# An antibody against the cysteine loop of a DUF3223 protein

The most distinctive residue of this site is a cysteine, set between two glycines in a surface loop of a DUF3223 domain-containing protein from Xanthomonadaceae. The binder was an antibody Fv.

Target sequence: MPAKPLTIGNRDFPRQMDALNFFKEMLGRYRIGERVSPADSADLEALLNRHQDVESKLGCGISHFKVDKDGYAGRCFWVVRTDGTQDDFTYKRCVTGIW

Starting Fv: VH: QVQLVQSGAEVKKPGSSVKVSCKASGGSSEDDVISWVRQAPGQGLEYLGYITFYLGTARYNQKFKGRVTITADKSTSTAYMELSSLRSEDTAVYYCARNDVSEEIGSLLAYWGQGTMVTVSS VL: DVVMTQSPLSLPVTLGQPASISCRSSQSLDPKSGNNYLYWFQQRPGQSPRRLIYKASNRASGVPDRFSGSGSGTDFTLKISRVEAEDVGVYYCMQNKGDNFTFGQGTKLEIK

Folding the sequences together gives this model.
């Protein structure tokens, strides 16, 4: 079976691995605690809408995204909500659909 | 002291559109969240949607999806709410409200504009 | 949508007496963070709404300490320990659990 294309927001990826690499490289462009740019945020919002628990992650609305510690030795994306609350999410599971 | 100044009252015919402005005196922050709420005469409060200055994108109450457009102009510290296809039941005072960015949690709807009366009548 | 139900809808009070307003939600407003998704607003006659309480129990800046909020889950209460003349108006609760905020019907507080 040939690899299936994957579309996230306005971006078409020939393979799932291309999407994984895209968000891995995006994550690596930011320092811990740094706010994600509005342009990159459009891709993250599209990605987050693929999350199994998207309603819970979005909550009362998105203020911005940031990169921060994941509570272990790694880093991840965070959604910061309009009321100041926040939650983390993994780009890998949002891409793969495997929860 | 934060003040939100809204545009003046409007009288509109059914089927037309209205655009209400909301300007933050003293400027704006990229962390500002502007919410829109309306109140029909003698009635309670109804949420319309919000916009963030940082992202410039809006989200809407599903009841108004397709009729409400919320935008922001960061350079003028102004948010706008446009309601199209007006009906008599859209007659209401329209408020904007802003978060308090100094609050860590629970910042929403901290400061309110003076309200804009929109009357829809034939 | 989360339905917010206030009681009473009309609350006549003698000056100096305490007042209590109930707000009940159709879904739990308990967040994982421990801060409830519940706000209280006051609207004096002819004025814009004013935020009194955020996250169920936190008084907004400039709100007198005679106002207090409490509750969790689906049941919330706004209390005024001693009603003053400037407290006349309509009080609303609001939930922000999702992105479709909803308000209670309002409670009109009047002085007898």
């Amino acid at each position: 079976m040939p690899a299936k294309p994957l579309t996230i927001g306005n971006r078409d990826f020939p393979r799932q691995m291309d999407a994984l690499n895209f968000f891995k490289e995006m994550l690596g462009r930011y320092r811990i605690g740094e706010r994600v740019s509005p342009a990159d945020s459009a891709d993250l919002e599209a990605l987050l809408n693929r999350h199994q628990d998207v309603e819970s992650k979005l909550g009362c609305g998105i203020s911005h995204f940031k990169v921060d510690k994941d509570g272990y030795a790694g880093r991840c994306f965070w959604v910061v909500r309009t009321d100041g609350t926040q939650d983390d999410f993994t780009y890998k599971r949002c891409v793969t659909g495997i929860w | 002291q934060v003040q939100l100044v809204q545009s003046g009252a409007e009288v509109k015919k059914p089927g037309s559109s209205v655009k209400v402005s909301c300007k933050a005196s003293g400027g704006s922050s990229e962390d500002d969240v502007i919410s829109w709420v309306r109140q029909a005469p003698g009635q309670g409060l109804e949420y319309l949607g919000y916009i963030t200055f940082y992202l410039g994108t809006a989200r809407y109450n599903q009841k108004f999806k397709g009729r409400v457009t919320i935008t922001a102009d960061k350079s003028t510290s102004t948010a706008y709410m446009e309601l199209s296809s007006l009906r008599s039941e859209d007659t209401a005072v329209y408020y904007c409200a802003r978060n308090d960015v100094s609050e860590e949690i629970g910042s929403l709807l901290a400061y309110w504009g003076q309200g804009t009366m929109v009357t829809v009548s034939s | 949508d989360v339905v917010m139900t206030q009681s009473p809808l009309s609350l006549p009070v003698t000056l100096g007496q305490p007042a209590s307003i109930s707000c009940r939600s159709s879904q739990s407003l308990d967040p994982k963070s421990g801060n409830n998704y519940l706000y209280w607003f006051q609207q004096r006659p002819g004025q814009s709404p004013r935020r009194l309480i955020y996250k169920a129990s936190n008084r907004a800046s400039g709100v007198p300490d005679r106002f207090s909020g409490s509750g969790s889950g689906t049941d919330f209460t706004l209390k005024i320990s001693r009603v003053e003349a400037e407290d006349v108006g309509v009080y609303y609760c609001m939930q922000n659990k999702g992105d479709n905020f909803t308000f209670g019907q309002g409670t009109k507080l009047e002085i007898k």

Binder residues carry H: or L: for the heavy or light chain, and target residues have no prefix. Numbering is sequential along each chain rather than by an antibody scheme. Every structure and outcome here was computed, and none was measured.

In the starting model, L:N96 and L:F101 lay against that cysteine, C60. H:Y50 touched G61 and T82, H:Y54 rested on R35, P38 and H64, and H:L108 covered T82 and D83. Salt bridges joined H:E30 and H:D31 to R35, H:R59 to E45, and L:K55 to D83. Each variant was made from the best design so far, the working design, and compared with it.

## The D83 loop and the S63 strand

In terms of predicted binding, H:G106A was neither a gain nor a loss relative to the starting design. This CDR-H3 glycine had made a main-chain hydrogen bond with D83. Alanine only grazed D83 and G84, and the L:K55 salt bridge to D83 also disappeared. The contacts did not explain why those losses cost so little. Glycine stayed.

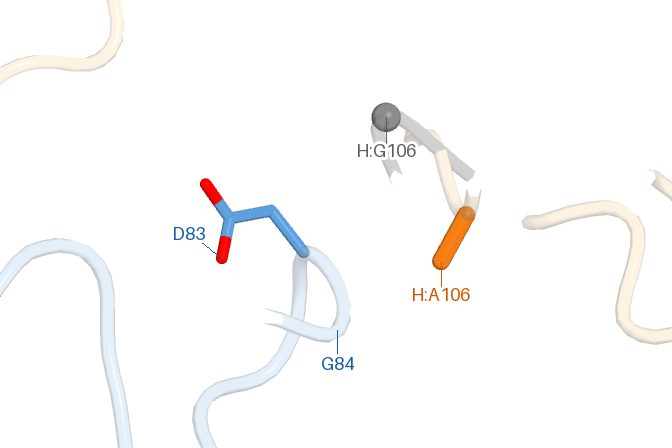
H:G106A beside D83 and G84, with the old side chain gray, the new one orange and target residues blue. Throughout, dashed lines are the polar contacts of just the one model drawn; the text goes by what most predictions agree on, which may be fewer bonds.

After H:T52S+H:I105D+L:S33N, modelled affinity was about level with the working design. In CDR-H2, the serine formed a hydrogen bond to the S63 backbone, where threonine had made only glancing contact, and H:L55 settled against H64. H:D105 remained at the fringe of the D83 loop, while L:N33 just reached R81 and T85. The mutations may have been individually neutral or may have offset one another. The set was not kept.

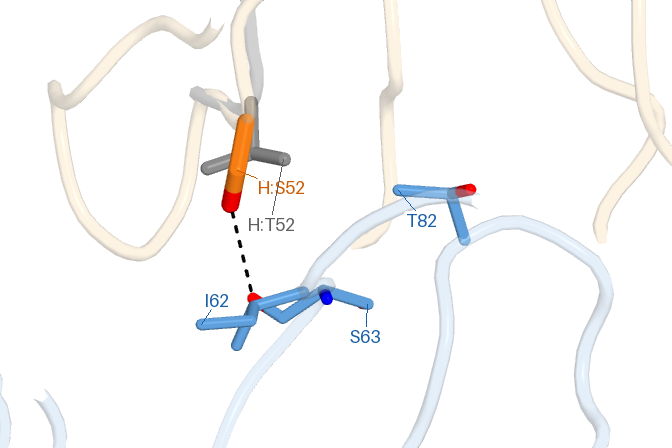
H:T52S with target residues I62, S63 and T82.

## The C60 loop

Relative to the working design, L:D99L was predicted to bind better, and it was carried forward. This CDR-L3 position kept its main-chain hydrogen bond to G59. Elsewhere, H:R59 came to rest on L58 and H:L55 eased away from S63. Leucine plausibly suited the uncharged G59–C60–G61 stretch better than a carboxylate, which is costly to strip of water, although it made no clear new contact of its own in this model.

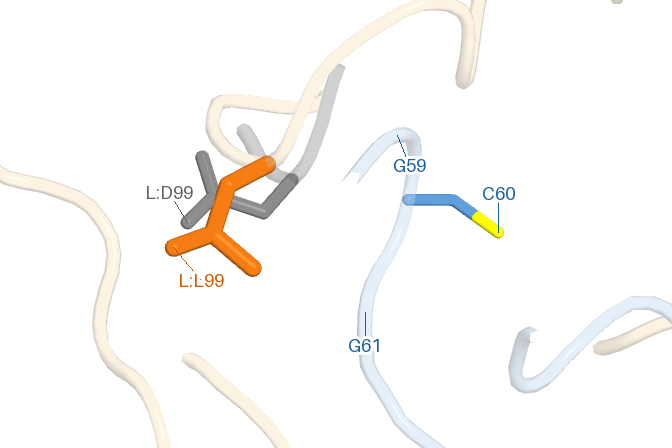
L:D99L beside target residues G59, C60 and G61.

For computed binding, L:F101R was a step backward from the working design. The CDR-L3 phenylalanine had lain against C60. Arginine kept that contact and added a hydrogen bond to the cysteine's backbone, but the bond probably did not repay the cost of placing a charge against a largely nonpolar side chain. Phenylalanine was retained.

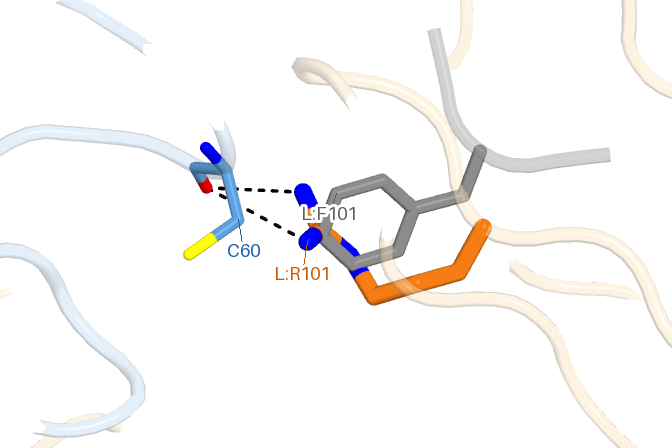
L:F101R next to target residue C60.

## CDR-H2 along the S63–H64 strand

After H:Y54N, the binder showed a large loss in predicted affinity against the working design. Tyrosine had spanned R35, P38 and H64 while hydrogen bonding to the V36 backbone. Asparagine gave all that up for a hydrogen bond to the S63 backbone, and L:N96 gained one to D83. The short amide apparently could not replace the ring's breadth and reach, so the variant was dropped.

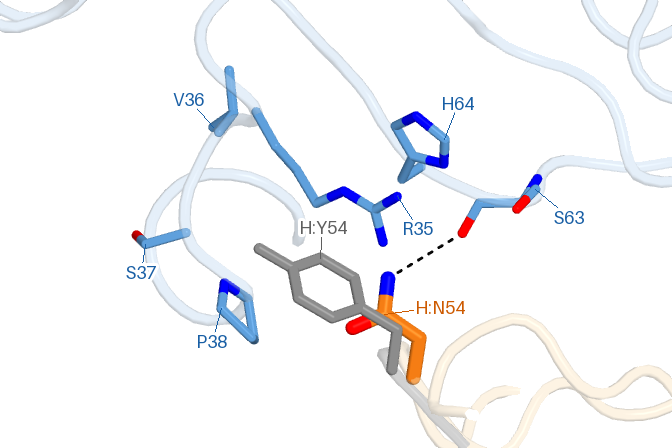
H:Y54N with target residues R35, V36, P38, S63 and H64.

Compared with the working design, H:Y50N+H:Y54V+H:L55F was expected to bind far worse and was discarded. The variant could not be placed reliably on the target, so its contacts were unknown. It removed H:Y54 together with H:Y50, which had touched G61 and T82 and hydrogen bonded to the I62 backbone, and it enlarged the loosely engaged H:L55. Losing both tyrosines was a plausible cause, but the three effects could not be separated.

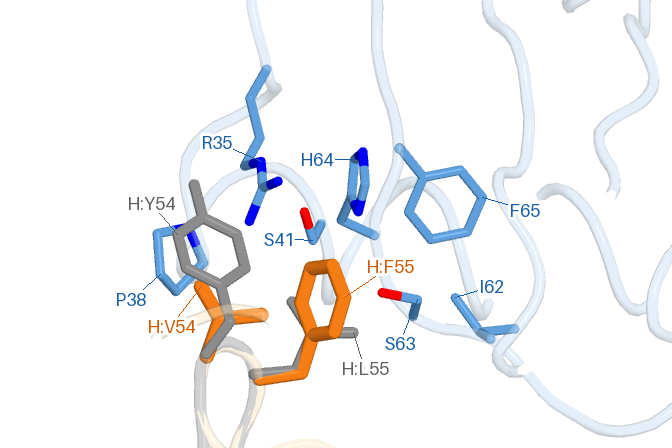
H:L55F and H:Y54V, laid onto the earlier design's pose, near R35, P38, S41, I62, S63 and H64.

In terms of predicted binding, H:T52S alone was an improvement over the working design and became part of it. Threonine had only brushed I62, S63 and T82, whereas serine fitted against S63 and hydrogen bonded to its backbone. Nearby, H:L55 closed onto I62, S63 and H64, although L:K55 lost its packing against D83. Removing the methyl group while keeping the hydroxyl probably let CDR-H2 sit more snugly along the strand.

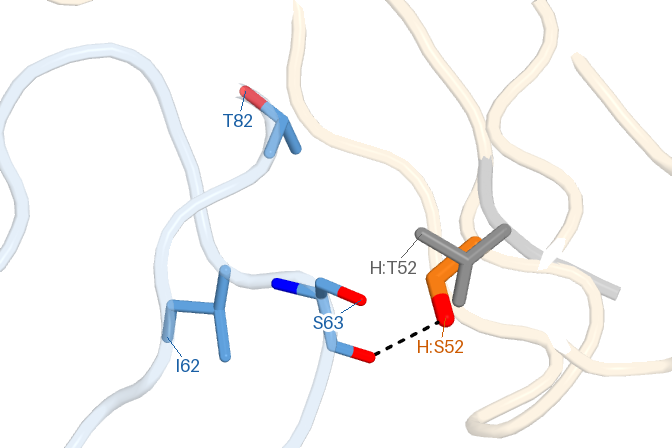
H:T52S beside I62, S63 and T82 of the target.

## The acidic flanks, E45 and D83

With H:R59W+H:G106W+L:N96K, modelled affinity fell below that of the working design, which stayed as it was. H:W59 had no stable partner, where arginine had leaned on L58. H:W106 preserved the main-chain bond to D83 and added packing on D83 and G84. L:K96 exchanged asparagine's C60 contact and D83 hydrogen bond for a salt bridge to D83, while H:L108 reached C60. The losses around L58 and C60 may have outweighed the gains, though no single mutation could be blamed.

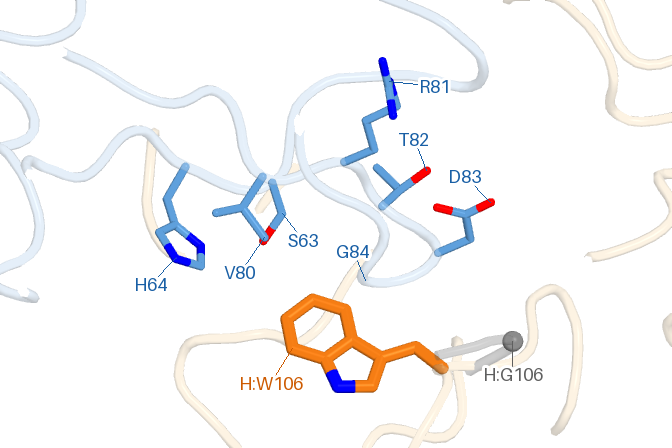
H:G106W with target residues S63, H64 and V80 through G84.

Relative to the working design, L:K55R was predicted to bind about the same and was not adopted. The CDR-L2 lysine already formed a salt bridge with D83. Arginine kept it and added a hydrogen bond to the D83 backbone, which suggested that either cation served and that the extra bond was worth little.

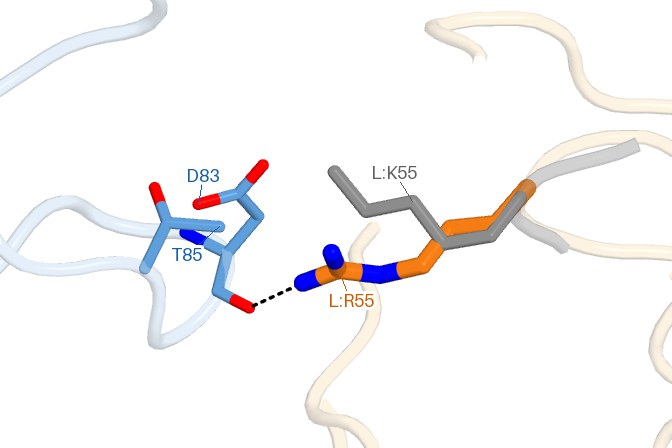
L:K55R near target residues D83 and T85.

For modelled binding, H:T57K+H:S107G+L:L99D was a step back from the working design and was set aside. H:K57 turned a faint contact with E45 into a salt bridge, while H:G107 lost serine's hydrogen bond to the T82 backbone. L:D99 kept the G59 bond but lacked the C60 packing that leucine had by then acquired. H:S52 also loosened from S63, and H:R59 from L58. Restoring the aspartate was a reasonable suspect, since the opposite mutation had helped on its own.

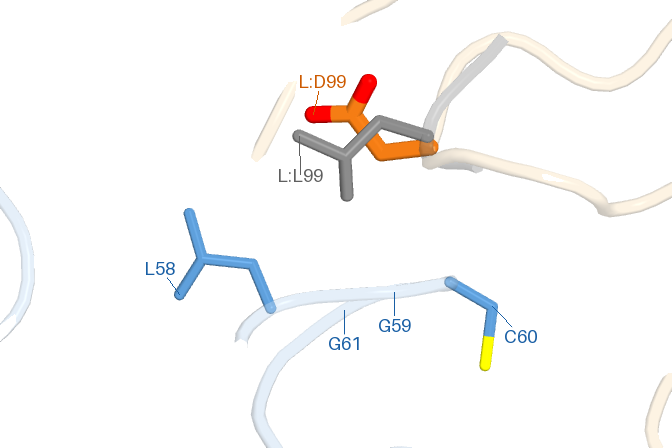
L:L99D beside target residues L58, G59, C60 and G61.

When H:Y54N was made again, now alongside H:S52, predicted affinity dropped far below that of the working design. Asparagine touched H64 this time, but the packing on R35 and P38 and the bond to V36 were again gone. The closer fit along the strand apparently had not made the tyrosine dispensable, and it stayed.

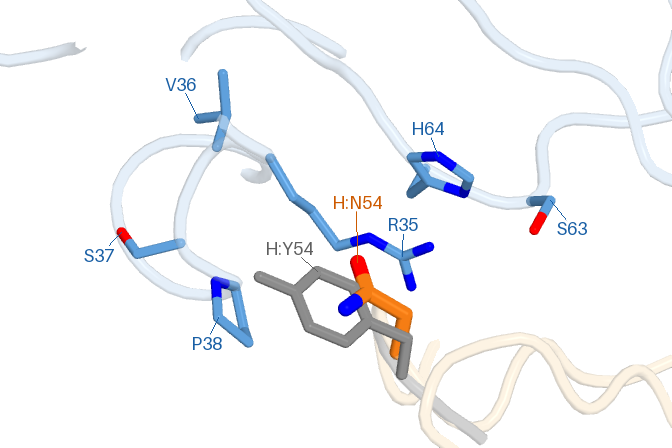
H:Y54N among target residues R35, V36, S37, P38, S63 and H64.

Against the working design, H:S107G alone was expected to bind about equally and was not kept. The serine's hydrogen bond to the T82 backbone gave way to a slight contact with D83, and L:K55 regained its packing there. That bond therefore seemed expendable, making glycine an unlikely sole cause of the earlier triple variant's decline.

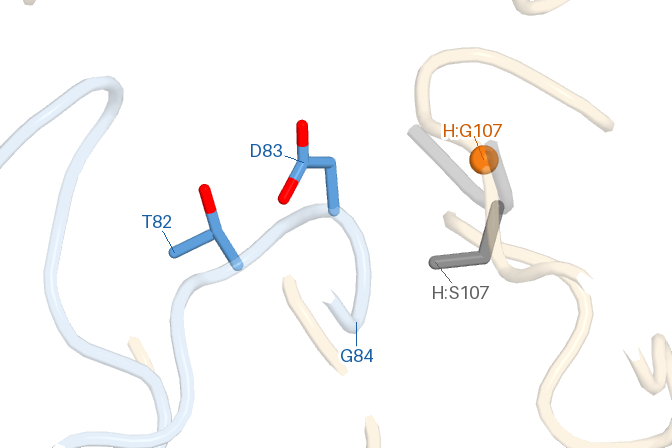
H:S107G with target residues T82, D83 and G84.

In terms of computed binding, H:L55K+H:E104R+H:S107R was a setback from the working design and was dropped. H:K55 kept leucine's contacts with I62, S63 and H64 and added a salt bridge to E45. H:R104 remained as peripheral as the glutamate had been. H:R107 traded the T82 hydrogen bond for packing on D83 and G84, and H:I105 met T85. These contacts did not explain the loss, though partly burying the new charges may have been costly.

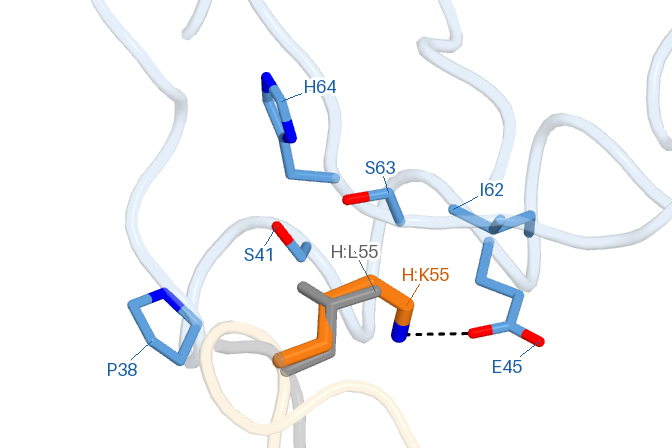
H:L55K with target residues P38, S41, E45, I62, S63 and H64.

After H:R59K+H:V101L+H:S107G, the binder showed a gain in predicted affinity and became the working design. H:K59 paired with E45 in place of arginine's contact with L58. In CDR-H3, H:L101 reached S63 and T82, where valine had made no lasting contact, and H:G107 formed a main-chain bond with D83.

Around them, H:V33 met S63, H:Y54 packed against V36 and H:N99 bonded to the T82 backbone. H:L55 drew back from I62, and the hydrogen bonds from L:N96 to D83 and L:L99 to G59 lapsed. The longer leucine may have filled a gap while glycine let the loop adjust, but the credit belonged to the set.

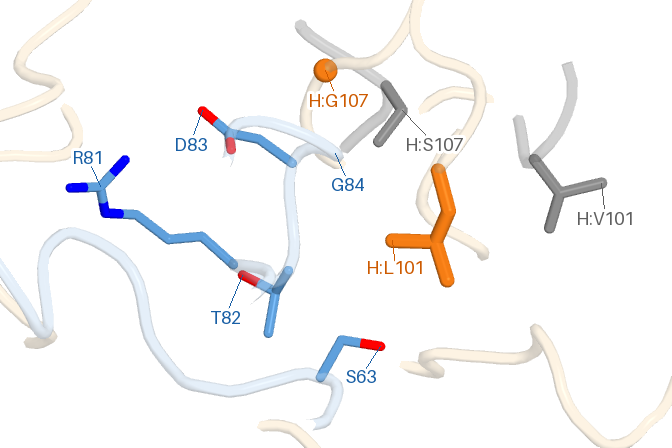
H:V101L and H:S107G near S63, R81, T82, D83 and G84, with the old binder laid onto the new pose.

## CDR-L3 and the rim of the site

Relative to the new working design, L:N96S was predicted to bind about the same. Asparagine had rested on C60, which the shorter serine scarcely reached. H:Y50 gained packing on I62, while H:Y54 lost it on V36 and H:N99 on T82. This part of the cysteine's cover seemed to matter little, and asparagine stayed.

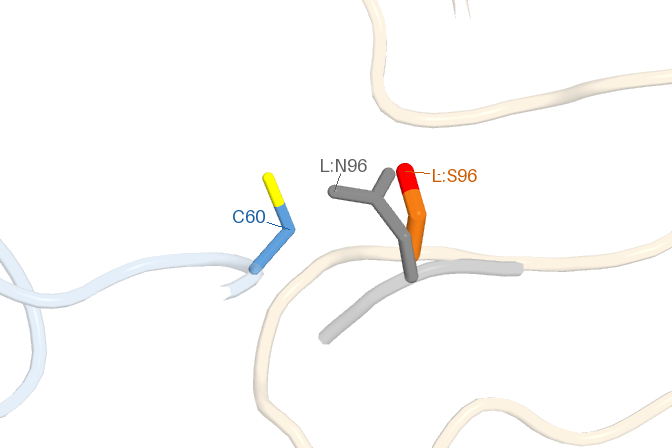
L:N96S next to target residue C60.

For predicted binding, L:G98K was a step backward from the working design and was not kept. Glycine had skimmed G59 and C60. Lysine formed a salt bridge with E55, and L:K32 bonded to S56, but L:N96 lost its packing on C60, as did H:N99 and H:L101 on T82. Contacts at the rim seemed to have come at the centre's expense, perhaps because the loop needed glycine's flexibility.

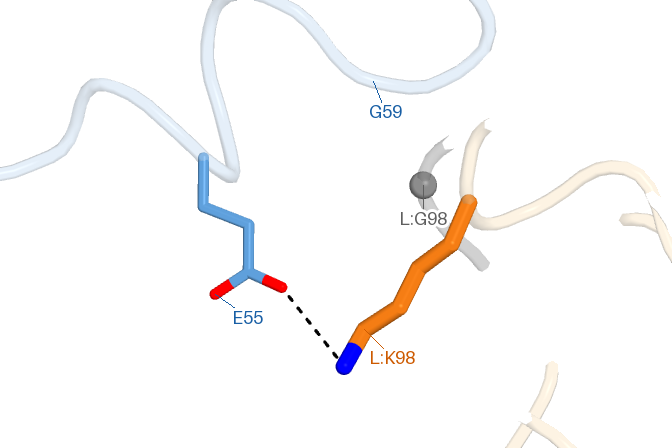
L:G98K with target residues E55 and G59.

After H:T57K+H:E104K+L:F101L, computed affinity was on a par with the working design, which was retained. Both heavy-chain positions had lacked stable contacts; now H:K57 paired with E45 and H:K104 made a main-chain bond with T85. Hydrogen bonds to D83 and G59 also returned. However, L:L101 hardly reached C60, which phenylalanine had covered, and L:N96 slipped off it too. Polar gains may have balanced the lost packing.

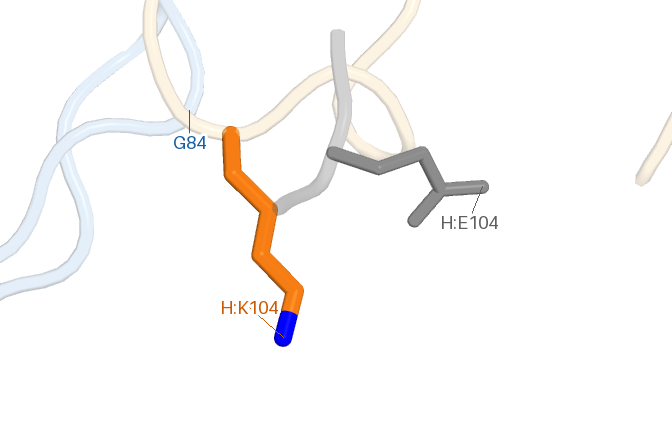
H:E104K near target residue G84, with the old binder laid onto the new pose.

## The whole interface

The best design carried H:T52S+H:R59K+H:V101L+H:S107G+L:D99L. It was predicted to bind far better than the start, with a confidently modelled interface.

Final Fv: VH: QVQLVQSGAEVKKPGSSVKVSCKASGGSSEDDVISWVRQAPGQGLEYLGYISFYLGTAKYNQKFKGRVTITADKSTSTAYMELSSLRSEDTAVYYCARNDLSEEIGGLLAYWGQGTMVTVSS VL: DVVMTQSPLSLPVTLGQPASISCRSSQSLDPKSGNNYLYWFQQRPGQSPRRLIYKASNRASGVPDRFSGSGSGTDFTLKISRVEAEDVGVYYCMQNKGLNFTFGQGTKLEIK

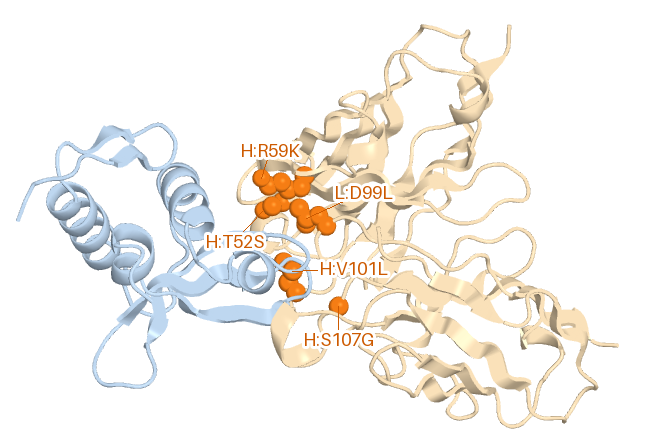
The final complex, with the target pale blue, the binder pale orange and side chains that differ from the start shown as orange spheres.

The predictions most clearly favored tyrosine at H:54, spread over R35, P38 and H64 and bonded to the V36 backbone. Along the neighbouring strand they favored a small hydroxyl side chain at H:52, flanked by H:Y50 and H:L55, neither of which was mutated alone. Around C60 they preferred nonpolar side chains, with leucine at L:99 and phenylalanine at L:101. T82 and D83 were covered by H:L101, H:G107 and H:L108, and the target's acids were met by H:K59 at E45, lysine or arginine at L:55 beside D83. The benefit of H:K59, H:L101 and H:G107 was seen only as a set.

The predictions disfavored shrinking H:Y54, placing charge against C60 at L:99 or L:101, and replacing L:G98 with lysine. Extra salt bridges were no reliable route to improvement. What the models favored was close, largely uncharged packing over C60, S63 and T82, supported by hydrogen bonds to the target's exposed backbone.